The target is the protein Abitram from Trichoplax.

Target sequence: MQRYLQFVDRYFTPLYQLNVKGKALEDHLILQHSNRICIVAVAPSHAMFQCRRKITNVDFQVTSKLNRLDNKVSGKRKRGAQMVNETSPLCHITCDDGSKYTISSCVKGKLIEINELLIENPDLLAEKPCTEGFIAVILPRKVNRDKNGDDPILGDGFLSKESYCKAIADRVSD

The starting design is an 82-residue helical minibinder: MREAIRRFEEEYRRFLRELEQEDDFDELYYKLFDIFFLFEEELEEEEDDEDDYEELEDFAIELYRRMRRALREVIRERRARQ

Backbone model:
Amino acid sequence: MQRYLQFVDRYFTPLYQLNVKGKALEDHLILQHSNRICIVAVAPSHAMFQCRRKITNVDFQVTSKLNRLDNKVSGKRKRGAQMVNETSPLCHITCDDGSKYTISSCVKGKLIEINELLIENPDLLAEKPCTEGFIAVILPRKVNRDKNGDDPILGDGFLSKESYCKAIADRVSD
Amino acid sequence: MREAIRRFEEEYRRFLRELEQEDDFDELYYKLFDIFFLFEEELEEEEDDEDDYEELEDFAIELYRRMRRALREVIRERRARQ
């Protein structure tokens, strides 16, 4: 248990966004590897993991015309790769009580991968959210030439793990 | 350029061998993502020729997808044997 947390901290920086798109408790987790590769996941504090909810469906058909399963990164000119921005939906999740949630990218970039395994095994979202249950892999645009900073490709709308833990503790304010 | 391709292929083959030996699937996923980072790090060290960069990046993404597919198949097979 502790070994997994140390491994993640050693190779990835966990970054959190709370209440994404103004939706209470729709908390997202981004695992950023060295300011480049971003793994989109669901934060442990997300409403879908509360109130004994069971996740019954993960749907990558995010609009009537856009299915994230149709994402193809072609070999030559990256033709077919879908681009996302911070608010782009990646999937819709339905729970057994009828609640529905949207997972947003939180990150602007090229959609490299979505985790279609969640279609056949949605329980992975709750059981292994950072590994087998990840949502997507996103490659942000490389902007090193225009940037004079040393650091994150992501904006300043993210919480560190420490700030996240404090914010979650404040929610249970009794 | 060709050195990067060789390194990517070496990491790819090493990962495939680890799939046969490692039982901790979380460790394999973290290694998968770490290898993809190493590919991206190597891309930054290469020259900034736009055509060469794009070809190398496409190759790196293709190898990543193959490793991820192989990992998922191993997990499926081992769970089916339970």

The site spans strands of the target that carry F12, H33, I37, I39 and L139, together with neighboring helices and loops rich in charged residues. The binder meets it with its second and third helices. All structures and binding effects described here, however plausible, are computed predictions and not measurements.

Each variant is compared with the parent sequence, the best design up to that point. Edits always name binder residues.

## Variant 1: F33V and R65Q

In the binder's second helix, F33 rests against the target's F12, I39 and F134. R65, in the third, only grazes the target around V73 and I112. The F33V/R65Q mutant is predicted to bind less avidly than the parent sequence. It yields no reliable model of the complex, so there are no new contacts to inspect, and this pair alone cannot show which edit is responsible.

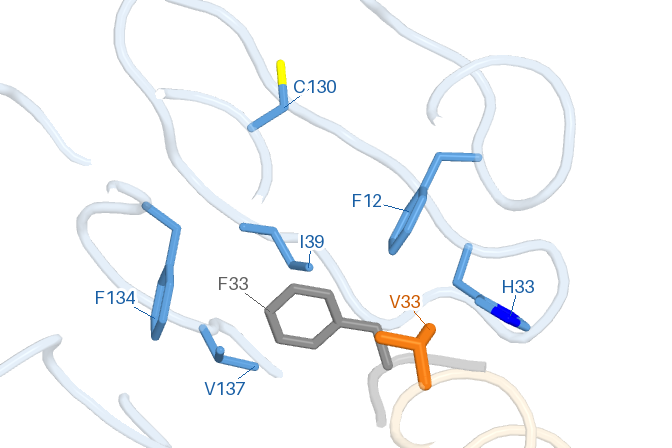
F33V near target F12, I39 and F134, with the old side chain gray, the new one orange and target residues blue. The close-ups each come from a single predicted structure, whose polar contacts are dashed; the text follows the consensus of the predictions, so the two can differ.

## Variant 2: Y53F

Binder Y53, in the third helix, makes no lasting contact with the target. Swapped into the parent sequence, Y53F leaves predicted binding about the same. The phenylalanine finds no partner either, so the missing hydroxyl probably contributed little. The edit is not retained.

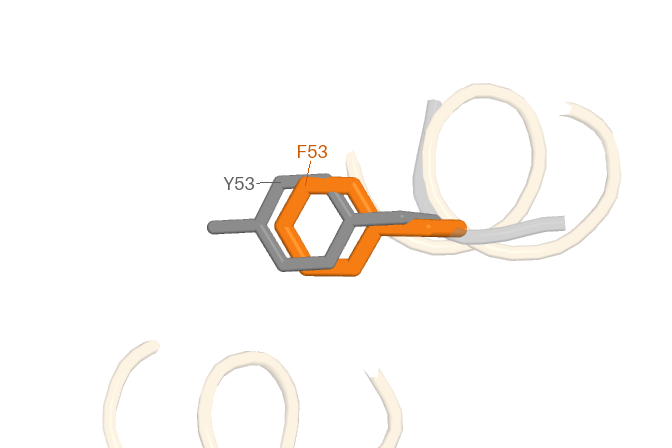
Y53F, with the old binder laid onto the new pose and no target residue close enough to be drawn.

## Variant 3: F37L and E57K

Binder F37 lies against target H33, S34 and I37, while binder E57 forms a salt bridge with target K78. With F37L and E57K, predicted binding is weaker, and the complex cannot be modelled with confidence. A lysine facing K78 could turn attraction into repulsion, though the leucine may also contribute.

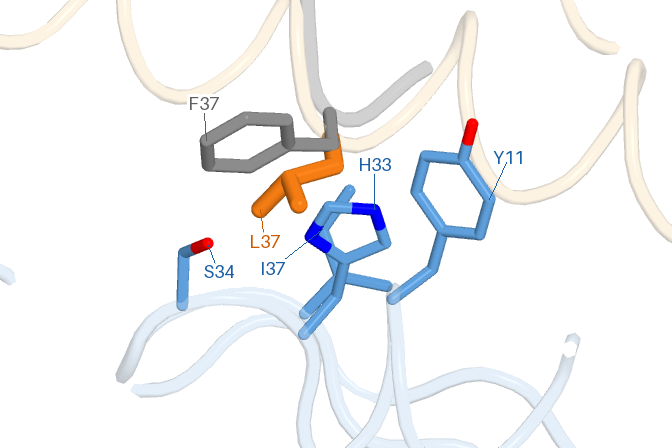
F37L near target Y11, H33, S34 and I37, with the variant laid onto the earlier design's pose.

## Variant 4: F33V

Here F33V alone replaces the binder ring that touches target F12, I39 and F134. The model suggests that this binder holds the target less well, again without a dependable pose. F33V is therefore enough to explain variant 1. Valine is short and favors helices poorly, so it may underfill the hydrophobic patch or unsettle the helix.

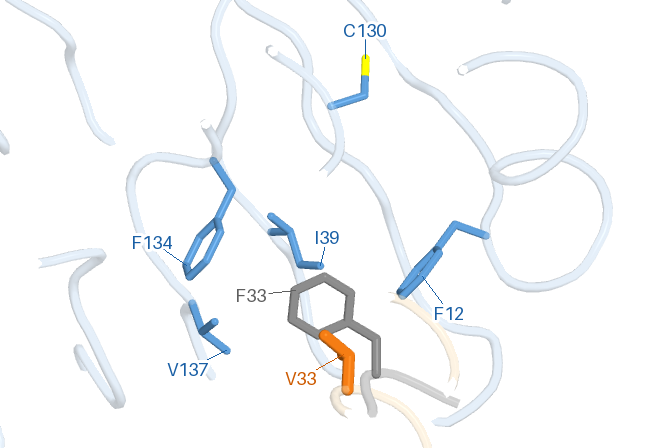
F33V beside target F12, I39, C130, F134 and V137.

## Variant 5: F33M

The same binder phenylalanine now becomes methionine. Carrying F33M, the binder is expected to attach about as firmly as the parent sequence. M33 keeps contact with target F12 and I39 but not F134, and in a shifted pose binder F37 also reaches F12 and I39. A long, flexible hydrophobic chain seems able to stand in for the ring. The parent sequence is unchanged.

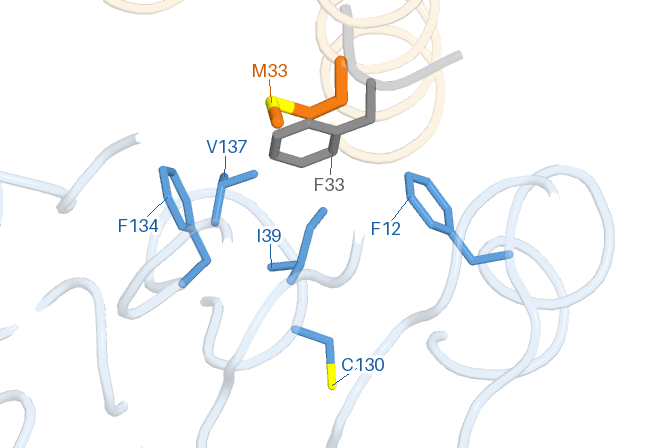
F33M among target F12, I39, C130, F134 and V137.

## Variant 6: I75V

Binder I75, late in the third helix, leans on target E132. In the modelled complex, I75V reduces affinity, and no trustworthy pose emerges. Removing one methyl group may loosen packing against the target or within the binder, but without a structure the cause is uncertain.

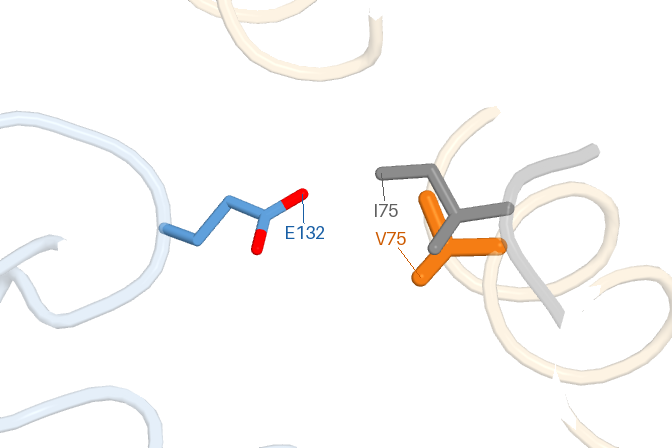
I75V next to target E132.

## Variant 7: F25R and Y29W

In the second helix, binder F25 has no consistent partner on the target, and Y29 lies against target T131 and E132. The F25R/Y29W mutant is predicted to bind much as the parent sequence does. R25 forms a salt bridge with target E132, and W29 extends the tyrosine's contacts to target F134. These additions bring no evident net benefit, and neither edit is kept.

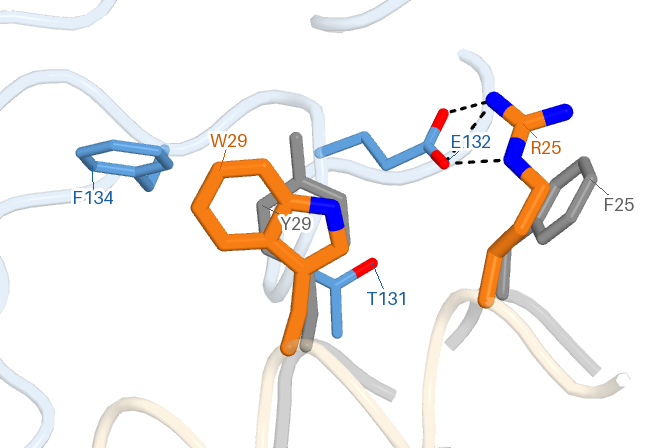
Y29W and F25R beside target T131, E132 and F134.

## Variant 8: D34S and F37A

Binder D34 touches target Y11 and hydrogen-bonds to target H33. One helical turn along, binder F37 covers target H33, S34 and I37. Together, D34S and F37A greatly boost predicted binding, and this variant becomes the parent sequence.

The new serine only brushes the target, while the alanine still touches target H33 and I37. The pose shifts, bringing binder E41 against target N35. Smaller side chains may let the helix settle better onto the strands, and serine avoids placing a charge in a partly buried spot. Neither edit is tested alone, so the gain belongs to the pair.

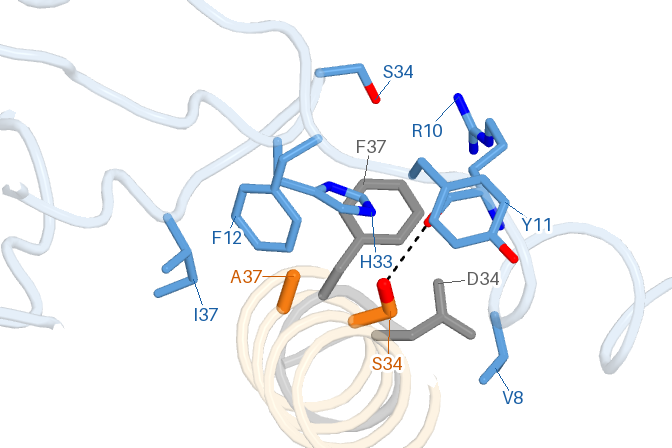
F37A and D34S near target Y11, F12, H33, S34 and I37.

## Variant 9: A37G

A37G removes the methyl group with which the binder touches target H33 and I37. Relative to the new parent sequence, computed binding is weaker. The pose moves, and G37 makes a backbone hydrogen bond to target N35 but loses the alanine's packing. That loss, along with glycine's tendency to loosen helices, probably outweighs the new bond.

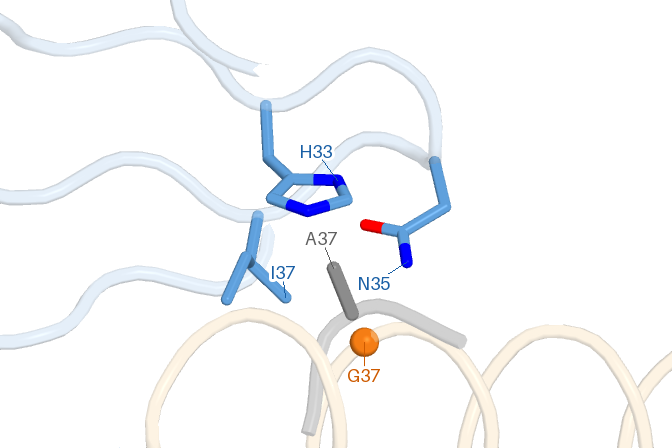
A37G beside target H33, N35 and I37.

## Variant 10: Y29T and R66E

Binder Y29 contacts target T131 and E132, whereas R66 has no regular partner. With Y29T and R66E in place, the prediction is poorer binding. T29 reaches only T131, E66 stays clear of the target, and in the altered pose binder R72 loses its bonds to target N115 and E116. Losing the aromatic ring is a likely cause, though the charge reversal could also matter.

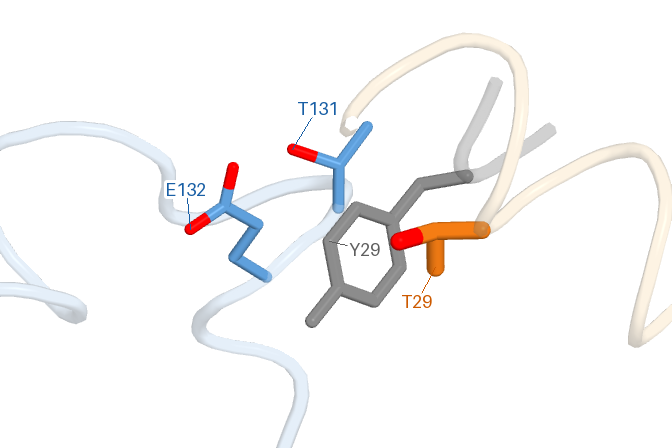
Y29T near target T131 and E132.

## Variant 11: F36V and E54W

Binder F36 sits against target I37 and I112, and binder E54 forms a salt bridge with target K76. Carrying F36V and E54W, the binder is expected to attach less firmly. V36 touches I37 but falls short of I112, while W54 lies against K76 without the charge pairing. Either loss could explain the result.

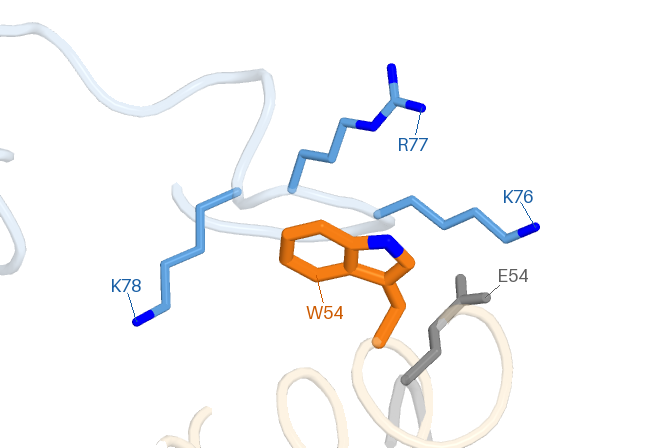
E54W beside target K76, R77 and K78.

## Variant 12: E40D and D49H

Binder E40 makes only glancing contact with target I37 and L139, and the loop residue D49 makes none that persists. The E40D/D49H combination lowers predicted affinity. The pose shifts, with D40 skimming target N35, L139 and K142 and H49 still unengaged. These faint contacts offer no clear explanation.

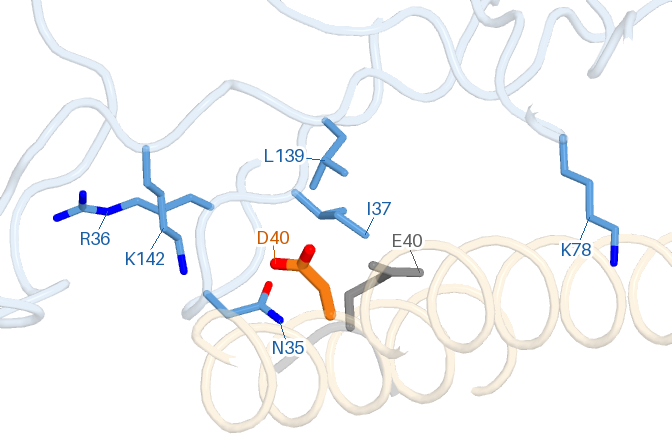
E40D among target N35, R36, I37, K78, L139 and K142.

## Variant 13: Y30L and F33V

In the parent sequence, binder Y30 touches target T131, and F33 contacts target F12, I39 and F134. The Y30L/F33V mutant is predicted to bind far less avidly. In a shifted pose, L30 adds contacts with target V8 and F12, but V33 cannot reach F134, and binder R72 loses its hydrogen bond to target N115. Valine probably underfills the patch, consistent with variant 4, while the leucine's share is unknown.

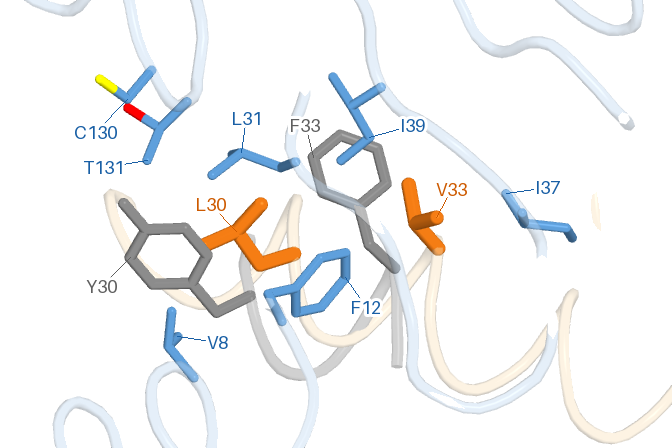
Y30L and F33V near target V8, F12, I39 and T131.

## Variant 14: E40I and Y64R

Binder E40 lies lightly on target I37 and L139, and binder Y64 rests against target E113. Introducing E40I and Y64R impairs modelled binding. I40 contacts target R36 and L139, and R64 forms a salt bridge with E113. However, the pose changes, separating binder E41 from target N35 and binder R72 from target N115. The new contacts may not repay those losses, or the removal of an acid from a basic neighborhood.

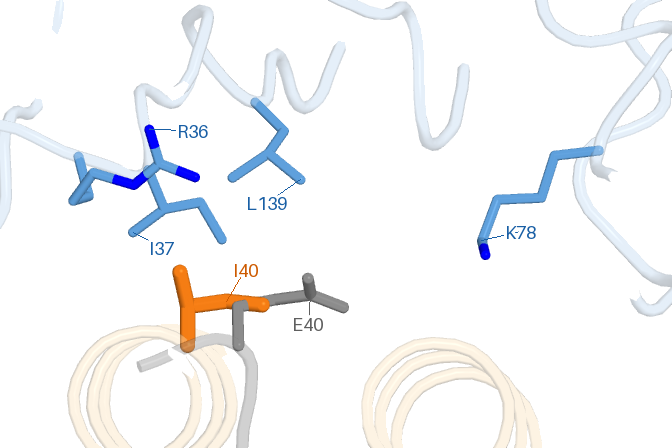
E40I beside target R36, I37, K78 and L139.

## Variant 15: E40D

E40D alone shortens the binder glutamate near target I37 and L139 by one carbon. Against the parent sequence, the prediction is weaker binding. Yet D40 forms a salt bridge with target R36 and touches L139, so the contacts do not explain the decline. Aspartate's lower helix propensity is one possibility. This edit could by itself account for variant 12.

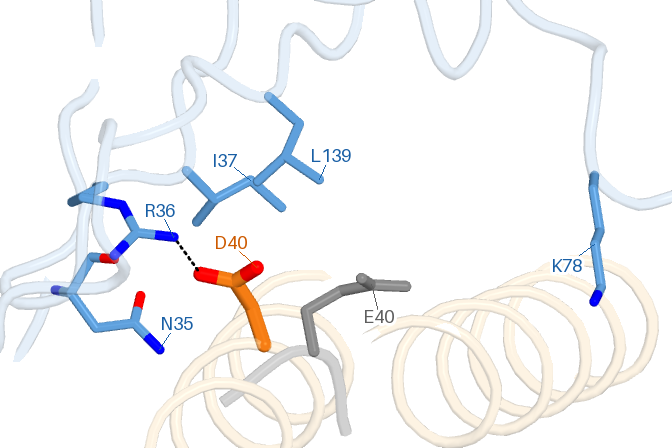
E40D near target N35, R36, I37, K78 and L139.

## Variant 16: F8Y and E57R

F8, in the binder's first helix, has no stable target contact. Binder E57 touches target R77 and hydrogen-bonds to its backbone. With F8Y and E57R, the model indicates much poorer binding. Y8 remains away from the interface, while the pose shifts and R57 lies against the positively charged target K78. Repulsion is the likely reason, in keeping with E57K in variant 3, although neither edit at position 57 is tested alone.

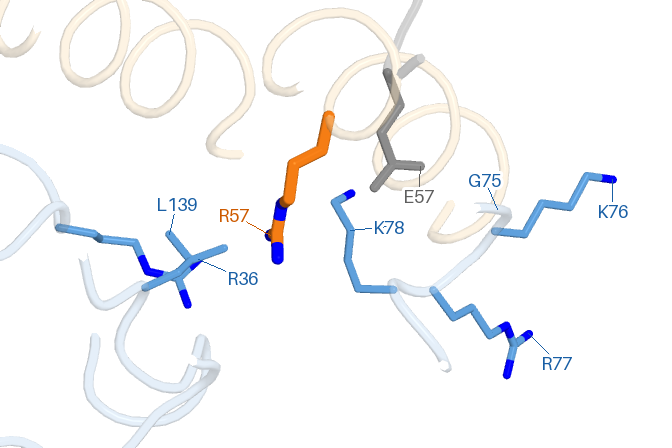
E57R near target R36, K76, R77 and K78.

## Variant 17: F33L and E44K

Binder F33 meets target F12, I39 and F134, while binder E44 forms salt bridges with target R36 and K142. Carrying F33L and E44K, the binder is expected to attach far less firmly. The pose shifts, L33 retains only F12, and K44 has no lasting partner. Reduced hydrophobic packing and lost charge pairing probably both contribute, though their effects cannot be separated.

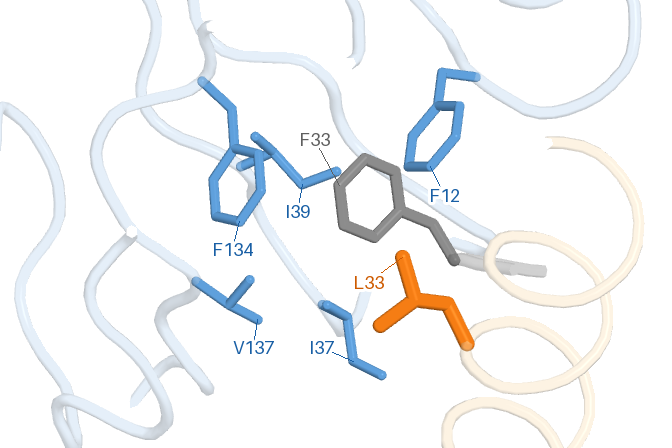
F33L beside target F12, I37, I39, F134 and V137.

## Variant 18: E41R

Binder E41, in the second helix, touches and hydrogen-bonds to target N35. E41R enhances predicted affinity and is carried forward. R41 keeps contact with N35, lies along target R145 and hydrogen-bonds to the backbone of target G149. The pose also shifts, bringing binder Y30 against target V8, and binder K31 and S34 against target F7. Arginine's reach and the added packing appear to outweigh the like charge of R145, which binder E44 may partly offset through a salt bridge.

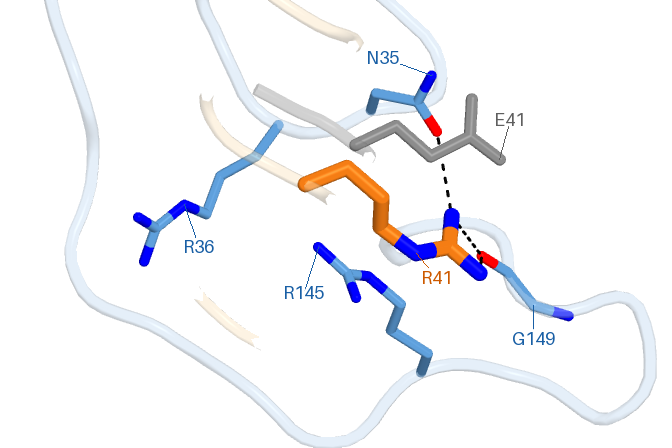
E41R near target N35, R36, R145 and G149.

## What the target wants from a binder

The best design overall carries D34S, F37A and E41R. It is predicted to bind far better than the starting design, with a confidently modelled interface.

Final sequence: MREAIRRFEEEYRRFLRELEQEDDFDELYYKLFSIFALFERELEEEEDDEDDYEELEDFAIELYRRMRRALREVIRERRARQ

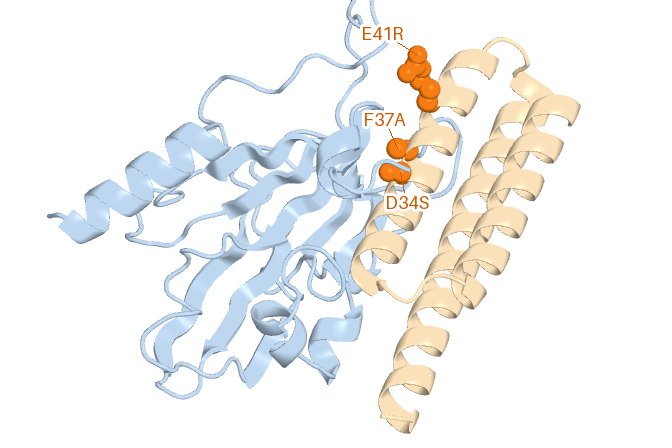
The final complex, with the target pale blue, the binder pale orange and side chains that differ from the start shown as orange spheres.

The predictions favor a second helix that combines large hydrophobic side chains with small ones. Binder position 33 suits phenylalanine, or methionine as tested in the starting design, against target F12 and I39. Aromatic residues at binder positions 29, 30 and 36 surround it, although the evidence for them comes from paired edits. Serine at 34 with alanine at 37 fits the surface around target H33 and I37, and arginine at 41 reaches toward target G149.

Around this center, the models favor keeping binder glutamates 40, 44 and 57 facing the target's R36, K78, K142 and R145. In the third helix, binder Y64, R68 and R72 meet target E113 and E116, and isoleucine is preferred to valine at binder position 75.

The predictions argue against valine at binder position 33, glycine at 37 and aspartate at 40 and, less directly, against positive charges at 44 and 57. An extra salt bridge or hydrogen bond does not by itself improve predicted binding, which appears to depend on how the helices fit the site as a whole.